User: The target is an ImmA/IrrE family metallo-endopeptidase from Cyanophyceae: MEWQAQYFASCLLMPKHILEEKRYKYDLTNWKDLYKMKDEFGVTISNLVHRLKSLNWIVHDPNSKQIYLGEAVPSRKKE

The starting antibody Fv, with heavy (HC) and light (LC) chains each numbered sequentially, is: VH: QVQLKQSGPGLVAPSQSLSITCTVSGFSLSRAAVSWVRQPPGKGLEWLGVIYGGGSPDYNSALKSRLTISKDNSKSQVFLKMNSLQSEDTARYYCASEYYANDREIYWGQGTSVTVSA VL: DVLMTQSPLSLPVSLGDQASISCRSSQSLDEDDGFNFVEWYLQKPGQSPKLLIYKDSNRASGVPNRFSGSGSGTDFTLKISRVEAEDLGVYYCFQDGEDTDTFGGGTKLEIK

Backbone model:
């Protein structure tokens, strides 16, 4: 119940198509860019990171500063 | 079997440029960051910068005007370039990377000894 | 940038002694989820540095439990409960945070 509501809210706040439109502006492996990105959506950094992980755009071990690109990440091309 | 292998010149004339190549194996550069660190003889470690999996770099603020970190993912190579070298840039230069795995581990290149002298 | 100040610069010990190494950051490191961590490295003569402690207090793979990291805010400590010959070398603290990364100045652990 709580998980389903949080997932649904995440999808509403950060729609995949909007994330795809903004993809070219950001290096998703760079924390400074993620902070800019989360401000644009009006969410927390944790909300953004969880959303990107659920999309398999990034992989992040919480014991590491490093962010890795996931298998499903779109290319960084401006449309 | 993650490896980082470094190549580049050992002697550099004053005011010239340094170029070091770090060739990685056992992981993809498109997915992981690589950092550069140097150590002057008998002195401590100094972080120089990083290039992230997505291709953006960050630099030590004191050295930023002279540093360029870049990479070629298809060749598994990361490049460090530093301009306008002086004697205080004499150091051992390392590349290093964390590989995403079950255990946290940092892998280091063997280091490149760079001497700046006439 | 965050400045990391280590003390002491040199720490002479006898084998079997407890050792304690301090690192102080110029800014608090408490604020962030998922980054702003202190790491500890050991560099033995002629070798690359080796990670000992990450995320303030977690031991890296293969690191003996005689090594422990602690601290928060601006004050961080590495302790070795019983120094062995293989522990000799130079210890560095390191912060990896939102901004640039920085090393401390180092502490040489050596025999009296």
């Amino acid at each position: 119940m709580e998980w389903q509501a949080q997932y649904f809210a995440s999808c509403l706040l950060m729609p995949k198509h909007i994330l795809e439109e903004k993809r070219y502006k950001y290096d998703l492996t760079n924390w400074k860019d993620l902070y800019k990105m989360k401000d644009e959506f009006g969410v927390t950094i944790s909300n953004l990171v969880h959303r990107l992980k659920s999309l398999n755009w990034i992989v992040h071990d919480p014991n590491s500063k490093q962010i890795y690109l996931g298998e499903a990440v779109p290319s960084r091309k401006k449309e | 079997q993650v490896q980082l292998k470094q190549s580049g010149p050992g002697l550099v004339a004053p005011s010239q440029s340094l170029s070091i190549t770090c060739t990685v194996s056992g992981f993809s550069l498109s997915r992981a960051a690589v950092s550069w660190v140097r150590q002057p003889p008998g002195k401590g470690l100094e972080w120089l910068g990083v290039i992230y999996g997505g291709g953006s770099p960050d630099y030590n603020s004191a050295l930023k005007s002279r540093l360029t970190i870049s990479k070629d993912n298809s060749k598994s190579q990361v490049f460090l370039k530093m301009n306008s070298l002086q004697s205080e840039d004499t150091a051992r230069y390392y590349c290093a990377s964390e590989y995403y795995a079950n255990d946290r581990e940092i892998y280091w290149g063997q280091g490149t000894s760079v001497t700046v002298s006439a | 940038d965050v400045l990391m100040t280590q003390s002491p610069l040199s720490l002479p010990v006898s084998l079997g002694d407890q050792a304690s190494i301090s690192c102080r950051s110029s800014q608090s490191l408490d604020e962030d989820d998922g980054f702003n961590f202190v790491e500890w490295y050991l560099q033995k003569p002629g070798q690359s540095p080796k990670l000992l402690i990450y995320k303030d207090s977690n031991r890296a793979s293969g690191v003996p439990n005689r090594f422990s990291g602690s601290g928060s805010g601006t004050d961080f400590t590495l302790k070795i409960s019983r120094v062995e010959a293989e522990d000799l070398g130079v210890y560095y603290c390191f912060q990896d945070g939102e901004d640039t990364d920085t090393f401390g100045g180092g502490t040489k652990l050596e025999i009296k």

Reply: Every structure and binding effect here is predicted rather than measured.

User: True or false: changing HC glycine 53 to arginine and HC aspartate 58 to asparagine would improve binding.

Reply: False, the variant is predicted to underperform. HC Gly53 only grazes target Thr29, whereas arginine lies against Thr29, Gln66, Ile67 and Tyr68 and hydrogen-bonds to Gln66. HC Asn58 settles against target Lys32. These added contacts do not explain the loss. The starting design remains the template for further changes.

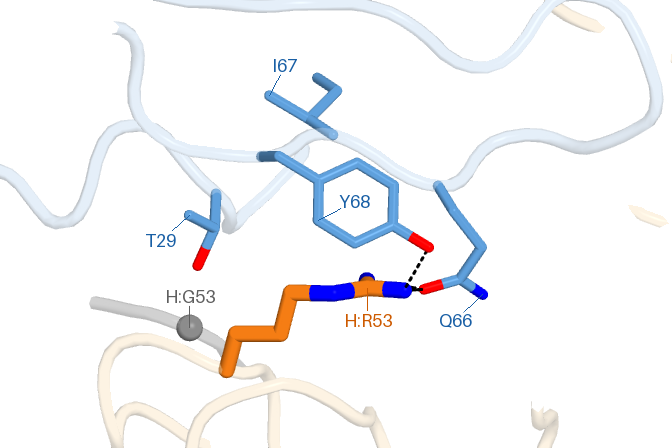
HC glycine 53 to arginine, with the old residue gray, the new orange, and target Thr29, Gln66, Ile67 and Tyr68 blue. Dashes in these pictures mark polar contacts in a single prediction; some don't hold up in repeat predictions, and the text doesn't count them.

User: Does the antibody bind better with HC tyrosine 52 to tryptophan?

Reply: Yes, predicted binding improves. Tyrosine rests against target Thr29 and Asn30. Tryptophan keeps both, reaches Trp31 and hydrogen-bonds to Asn30, as HC Asp58 now does too. The larger ring, with its NH donor, probably suits this partly aromatic, partly polar patch. This variant becomes the template.

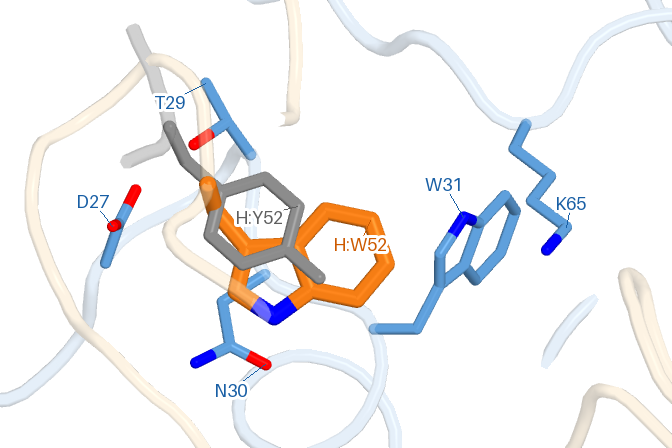
HC tyrosine 52 to tryptophan, beside target Thr29, Asn30 and Trp31.

User: How would HC aspartate 58 to glutamate, with LC phenylalanine 94 to tryptophan, affect engagement?

Reply: Modelled engagement is about the same. HC Glu58 keeps the bond to target Asn30 and forms a salt bridge with Lys32, but approaches the negative Asp33, which may offset that gain. LC Trp94 meets target Lys65 more fully than phenylalanine does. Neither change is kept.

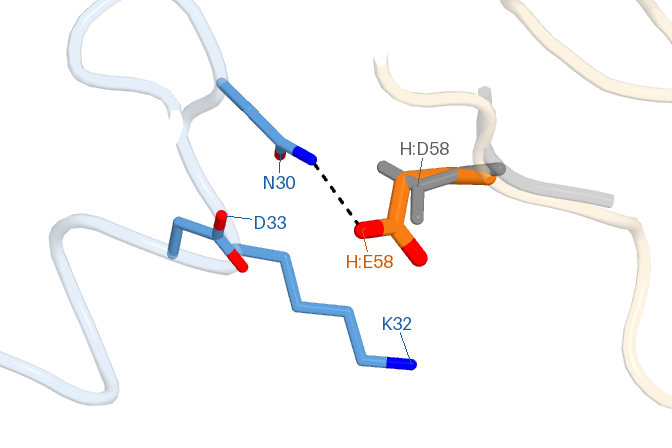
HC aspartate 58 to glutamate, near target Asn30, Lys32 and Asp33.

User: True or false: HC arginine 31 to tyrosine plus HC glycine 54 to methionine would outperform the template.

Reply: False, predicted binding is far worse. In the template, HC Arg31 leans on target Tyr68, and the HC Gly54 backbone hydrogen-bonds to target Thr29. The variant cannot be placed reliably on the target, so no new contacts can explain the drop. Both changes are discarded.

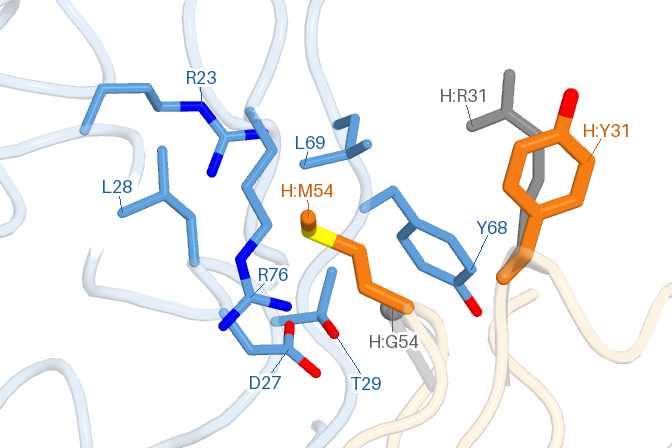
HC glycine 54 to methionine and HC arginine 31 to tyrosine, with target Asp27, Thr29, Tyr68 and Leu69.

User: Is binding better with HC glycine 53 to alanine and LC glutamate 98 to arginine?

Reply: Yes, it is predicted to be better. Alanine's methyl group firms up a marginal contact with target Thr29, while LC Arg98 lies against target Tyr35, as glutamate does. HC Asp58 gains a salt bridge to target Lys32 and the LC Gly97 backbone bonds to target Lys65, although HC Gly55 loses its backbone bond to target Asp27. Either change could be responsible, and both enter the template.

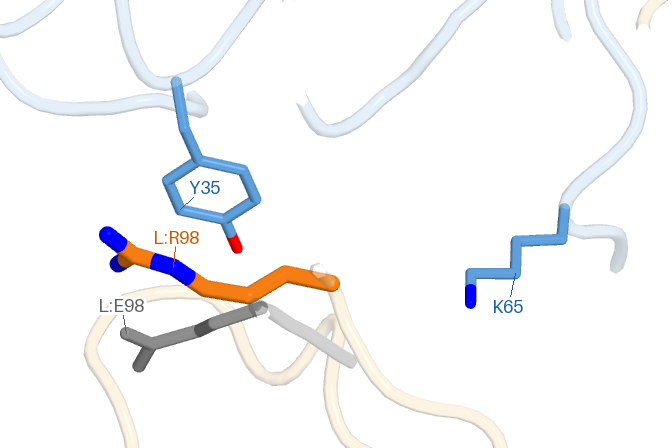
LC glutamate 98 to arginine, with target Tyr35 and Lys65.

User: What would HC tyrosine 100 to glutamate and LC glycine 34 to tyrosine do to engagement?

Reply: They leave computed engagement essentially unchanged. Neither original residue holds a consistent contact in this template. HC Glu100 brushes target Tyr68, and LC Tyr34 covers target Trp31, Ile45, Val49 and His60, while the LC Gly97 bond disappears. The extra coverage brings no net gain, so the template stays.

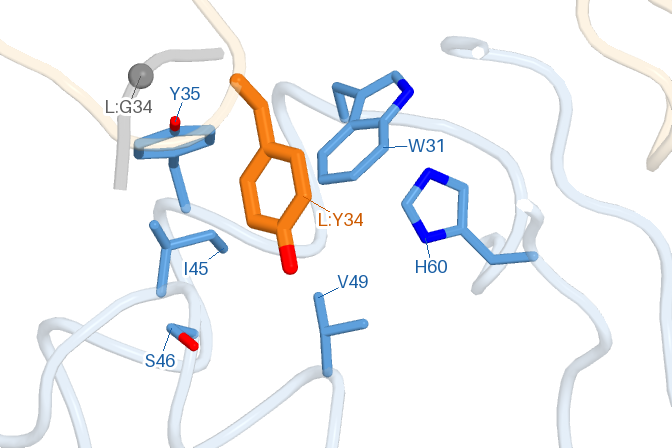
LC glycine 34 to tyrosine, near target Trp31, Ile45, Val49 and His60.

User: True or false: HC serine 56 to arginine with LC tyrosine 54 to aspartate would beat the template.

Reply: False, weaker binding is expected. HC Ser56 hydrogen-bonds to target Asp27 and Asn30. Arginine gives up those bonds and forms a salt bridge with Asp33. LC Asp54 loses tyrosine's contact with target Asn63, and the HC Asp58 salt bridge also goes. One new charge pair apparently cannot cover these losses, and neither change is kept.

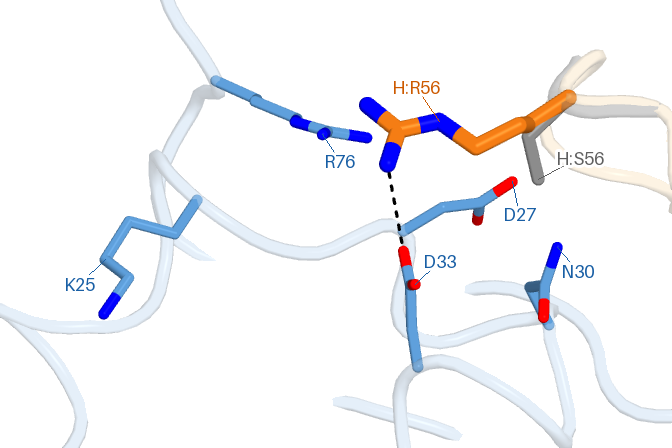
HC serine 56 to arginine, beside target Asp27, Asn30 and Asp33.

User: Does HC glycine 54 to leucine improve binding?

Reply: No, predicted binding worsens. Leucine touches target Asp27, Thr29 and Leu69, but glycine's backbone bond to Thr29 is lost. Nearby, HC Ala53 leaves target Thr29 and HC Ser56 loses its backbone bond to target Asp27. A bulky side chain probably stops this loop from sitting closely. Glycine stays.

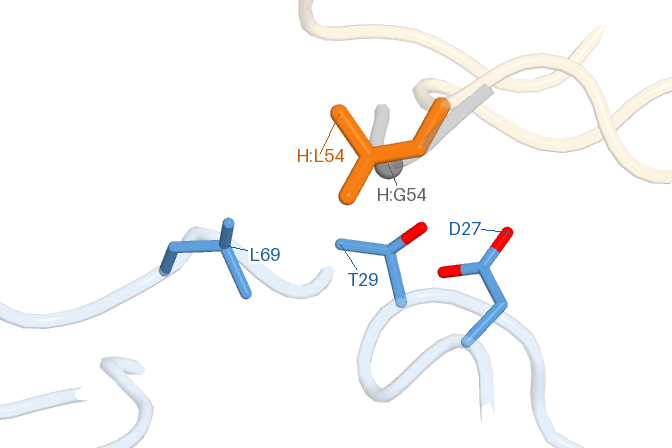
HC glycine 54 to leucine, with target Asp27, Thr29 and Leu69.

User: How would LC lysine 55 to serine alter engagement?

Reply: It makes little predicted difference. Lysine hydrogen-bonds to target Asn63 and the Pro62 backbone, while the shorter serine makes no lasting contact. Those bonds therefore seem to contribute little. The template keeps lysine.

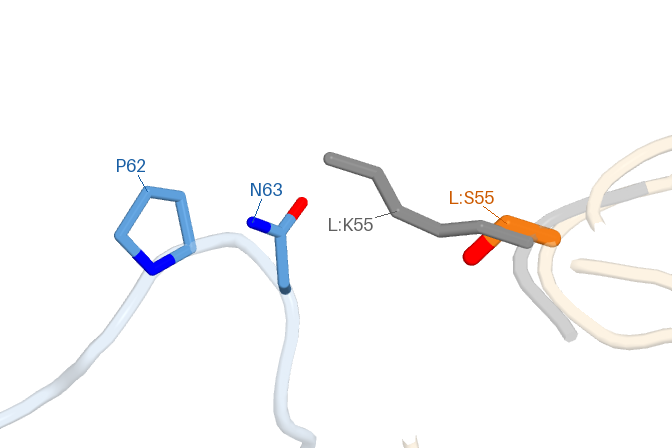
LC lysine 55 to serine, near target Pro62 and Asn63.

User: True or false: HC aspartate 58 to asparagine plus LC phenylalanine 35 to leucine would outperform the template.

Reply: True, this variant is predicted to bind better. HC Asn58 keeps the bond to target Asn30 but gives up the salt bridge to Lys32, which now pairs with LC Asp99. LC Leu35 retains target Trp31 and exchanges Ile45 and His60 for Lys65. HC Tyr100 also gains a bond to target Asn63. Both changes join the template, though neither earns sole credit, especially as the same asparagine appears in the weaker first variant.

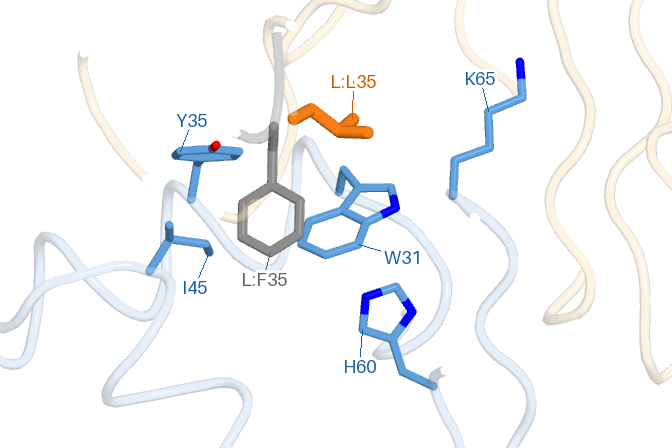
LC phenylalanine 35 to leucine, among target Trp31, Ile45, His60 and Lys65.

User: Does the antibody bind better with HC serine 30 to threonine and HC serine 56 to glycine?

Reply: No, modelled binding is worse. Either residue at HC 30 only skims target Tyr68. HC Gly56 keeps the backbone bond to target Asp27 but lacks serine's side-chain bonds to Asp27 and Asn30. The missing hydroxyl is a plausible cause, though it is not tested alone. Both serines stay.

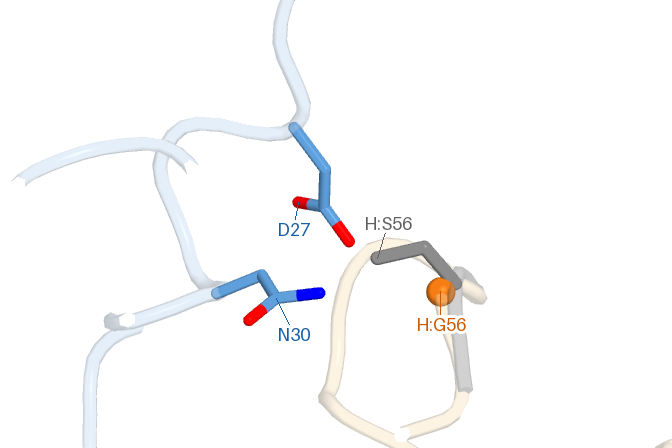
HC serine 56 to glycine, beside target Asp27 and Asn30.

User: How would HC asparagine 58 to tyrosine and HC tyrosine 100 to glutamine affect engagement?

Reply: They greatly weaken predicted engagement. HC Tyr58 still meets target Lys32 but loses the bond to Asn30. In this template HC Tyr100 lies along target Asp61, Asn63 and Ser64 and bonds to Asn63, whereas glutamine hardly reaches that loop. Both losses may matter, and the template stands.

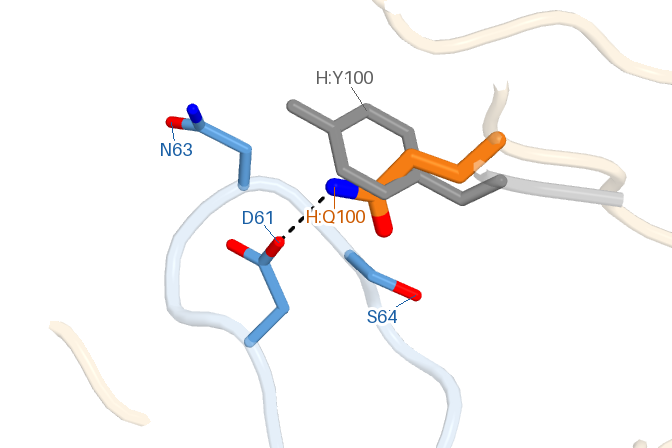
HC tyrosine 100 to glutamine, with target Asp61, Asn63 and Ser64.

User: True or false: HC tryptophan 52 to histidine with LC leucine 35 to tyrosine would beat the template.

Reply: False, the two are predicted to tie. HC His52 retains target Thr29 and the Asn30 bond but loses Trp31 and Lys65. LC Tyr35 touches those two, as leucine does, and adds target Ser64, perhaps compensating. Neither change carries forward.

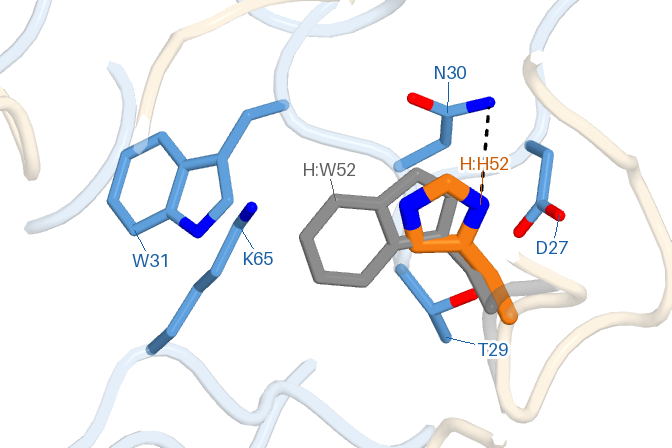
HC tryptophan 52 to histidine, near target Thr29, Asn30, Trp31 and Lys65.

User: Is binding better with HC serine 35 to aspartate and HC alanine 53 to arginine?

Reply: No, it is computed to be far worse. HC Asp35, like serine, scarcely reaches target Lys65. HC Arg53 keeps target Thr29 and adds Tyr68, but HC Trp52 loses target Lys65, HC Glu98 no longer rests on target Gln66, and HC Tyr100 trades its bond to target Asn63 for one to Asp61. Arginine's bulk may shift the interface, though the aspartate could contribute. The template is retained.

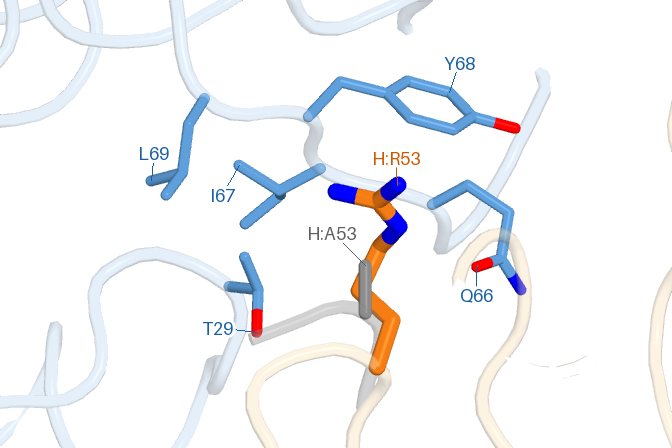
HC alanine 53 to arginine, with target Thr29, Gln66 and Tyr68.

User: What would LC aspartate 33 to tyrosine do to engagement?

Reply: Predicted engagement stays about level. Aspartate grazes target Ile45 and Ser46, while tyrosine spreads over Ser46, Val49, His60 and Pro62. As with LC Tyr34, covering this patch seems to add little, and the change is not adopted.

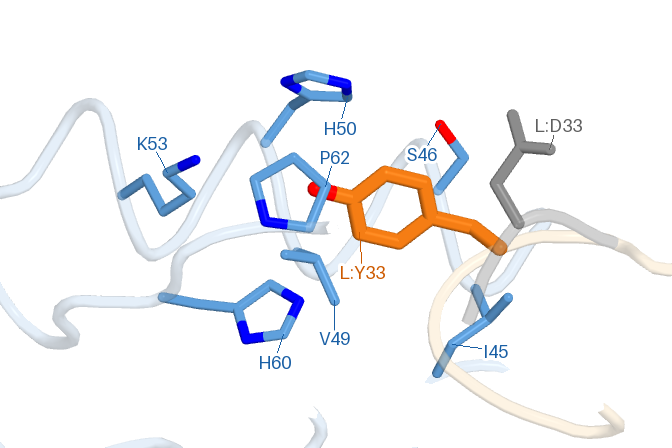
LC aspartate 33 to tyrosine, beside target Ser46, Val49, His60 and Pro62.

User: Which design is best overall?

Reply: The template carrying HC Trp52, Ala53 and Asn58 with LC Leu35 and Arg98 is predicted to bind far better than the start, with a confidently modelled interface. Its sequence is: VH: QVQLKQSGPGLVAPSQSLSITCTVSGFSLSRAAVSWVRQPPGKGLEWLGVIWAGGSPNYNSALKSRLTISKDNSKSQVFLKMNSLQSEDTARYYCASEYYANDREIYWGQGTSVTVSA VL: DVLMTQSPLSLPVSLGDQASISCRSSQSLDEDDGLNFVEWYLQKPGQSPKLLIYKDSNRASGVPNRFSGSGSGTDFTLKISRVEAEDLGVYYCFQDGRDTDTFGGGTKLEIK

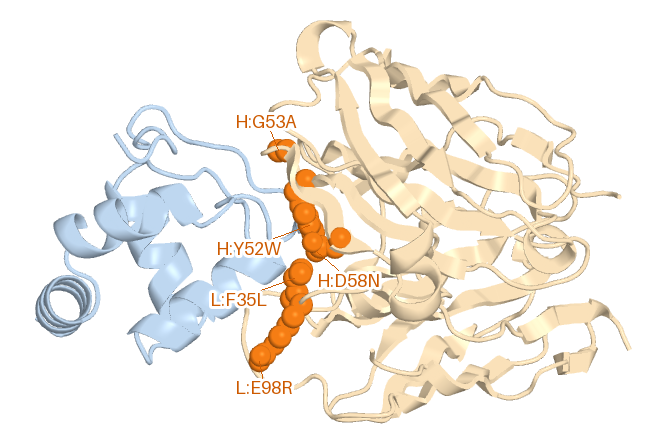
The final complex, with the target pale blue, the antibody pale orange and the changed side chains as orange spheres.

User: What does this target want from a binder?

Reply: The predictions favor a close, hydrogen-bonded fit to the target loop holding Asp27, Thr29 and Asn30. That suggests a hydrogen-bonding ring at HC 52, where tryptophan is the only change that helps when tried alone, then a small alanine at 53, glycine at 54, serine at 56 and a compact polar partner for target Asn30 at 58.

Around that core, the favored design sets HC Glu98 and Tyr100 against the target loop from Asp61 to Gln66, LC Leu35 against target Trp31, and LC Arg98 against target Tyr35. Acidic residues meet the target's lysines, with LC Asp99 pairing with Lys32, and LC Asp96 and Asp101 with Lys65.

The predictions argue against bulk at HC 54. On evidence from paired changes, they also disfavor arginine at HC 53, replacing HC Ser56, and losing the HC Asn58 and Tyr100 bonds together. Extra aromatic contact near target Val49 and His60 brings no predicted gain.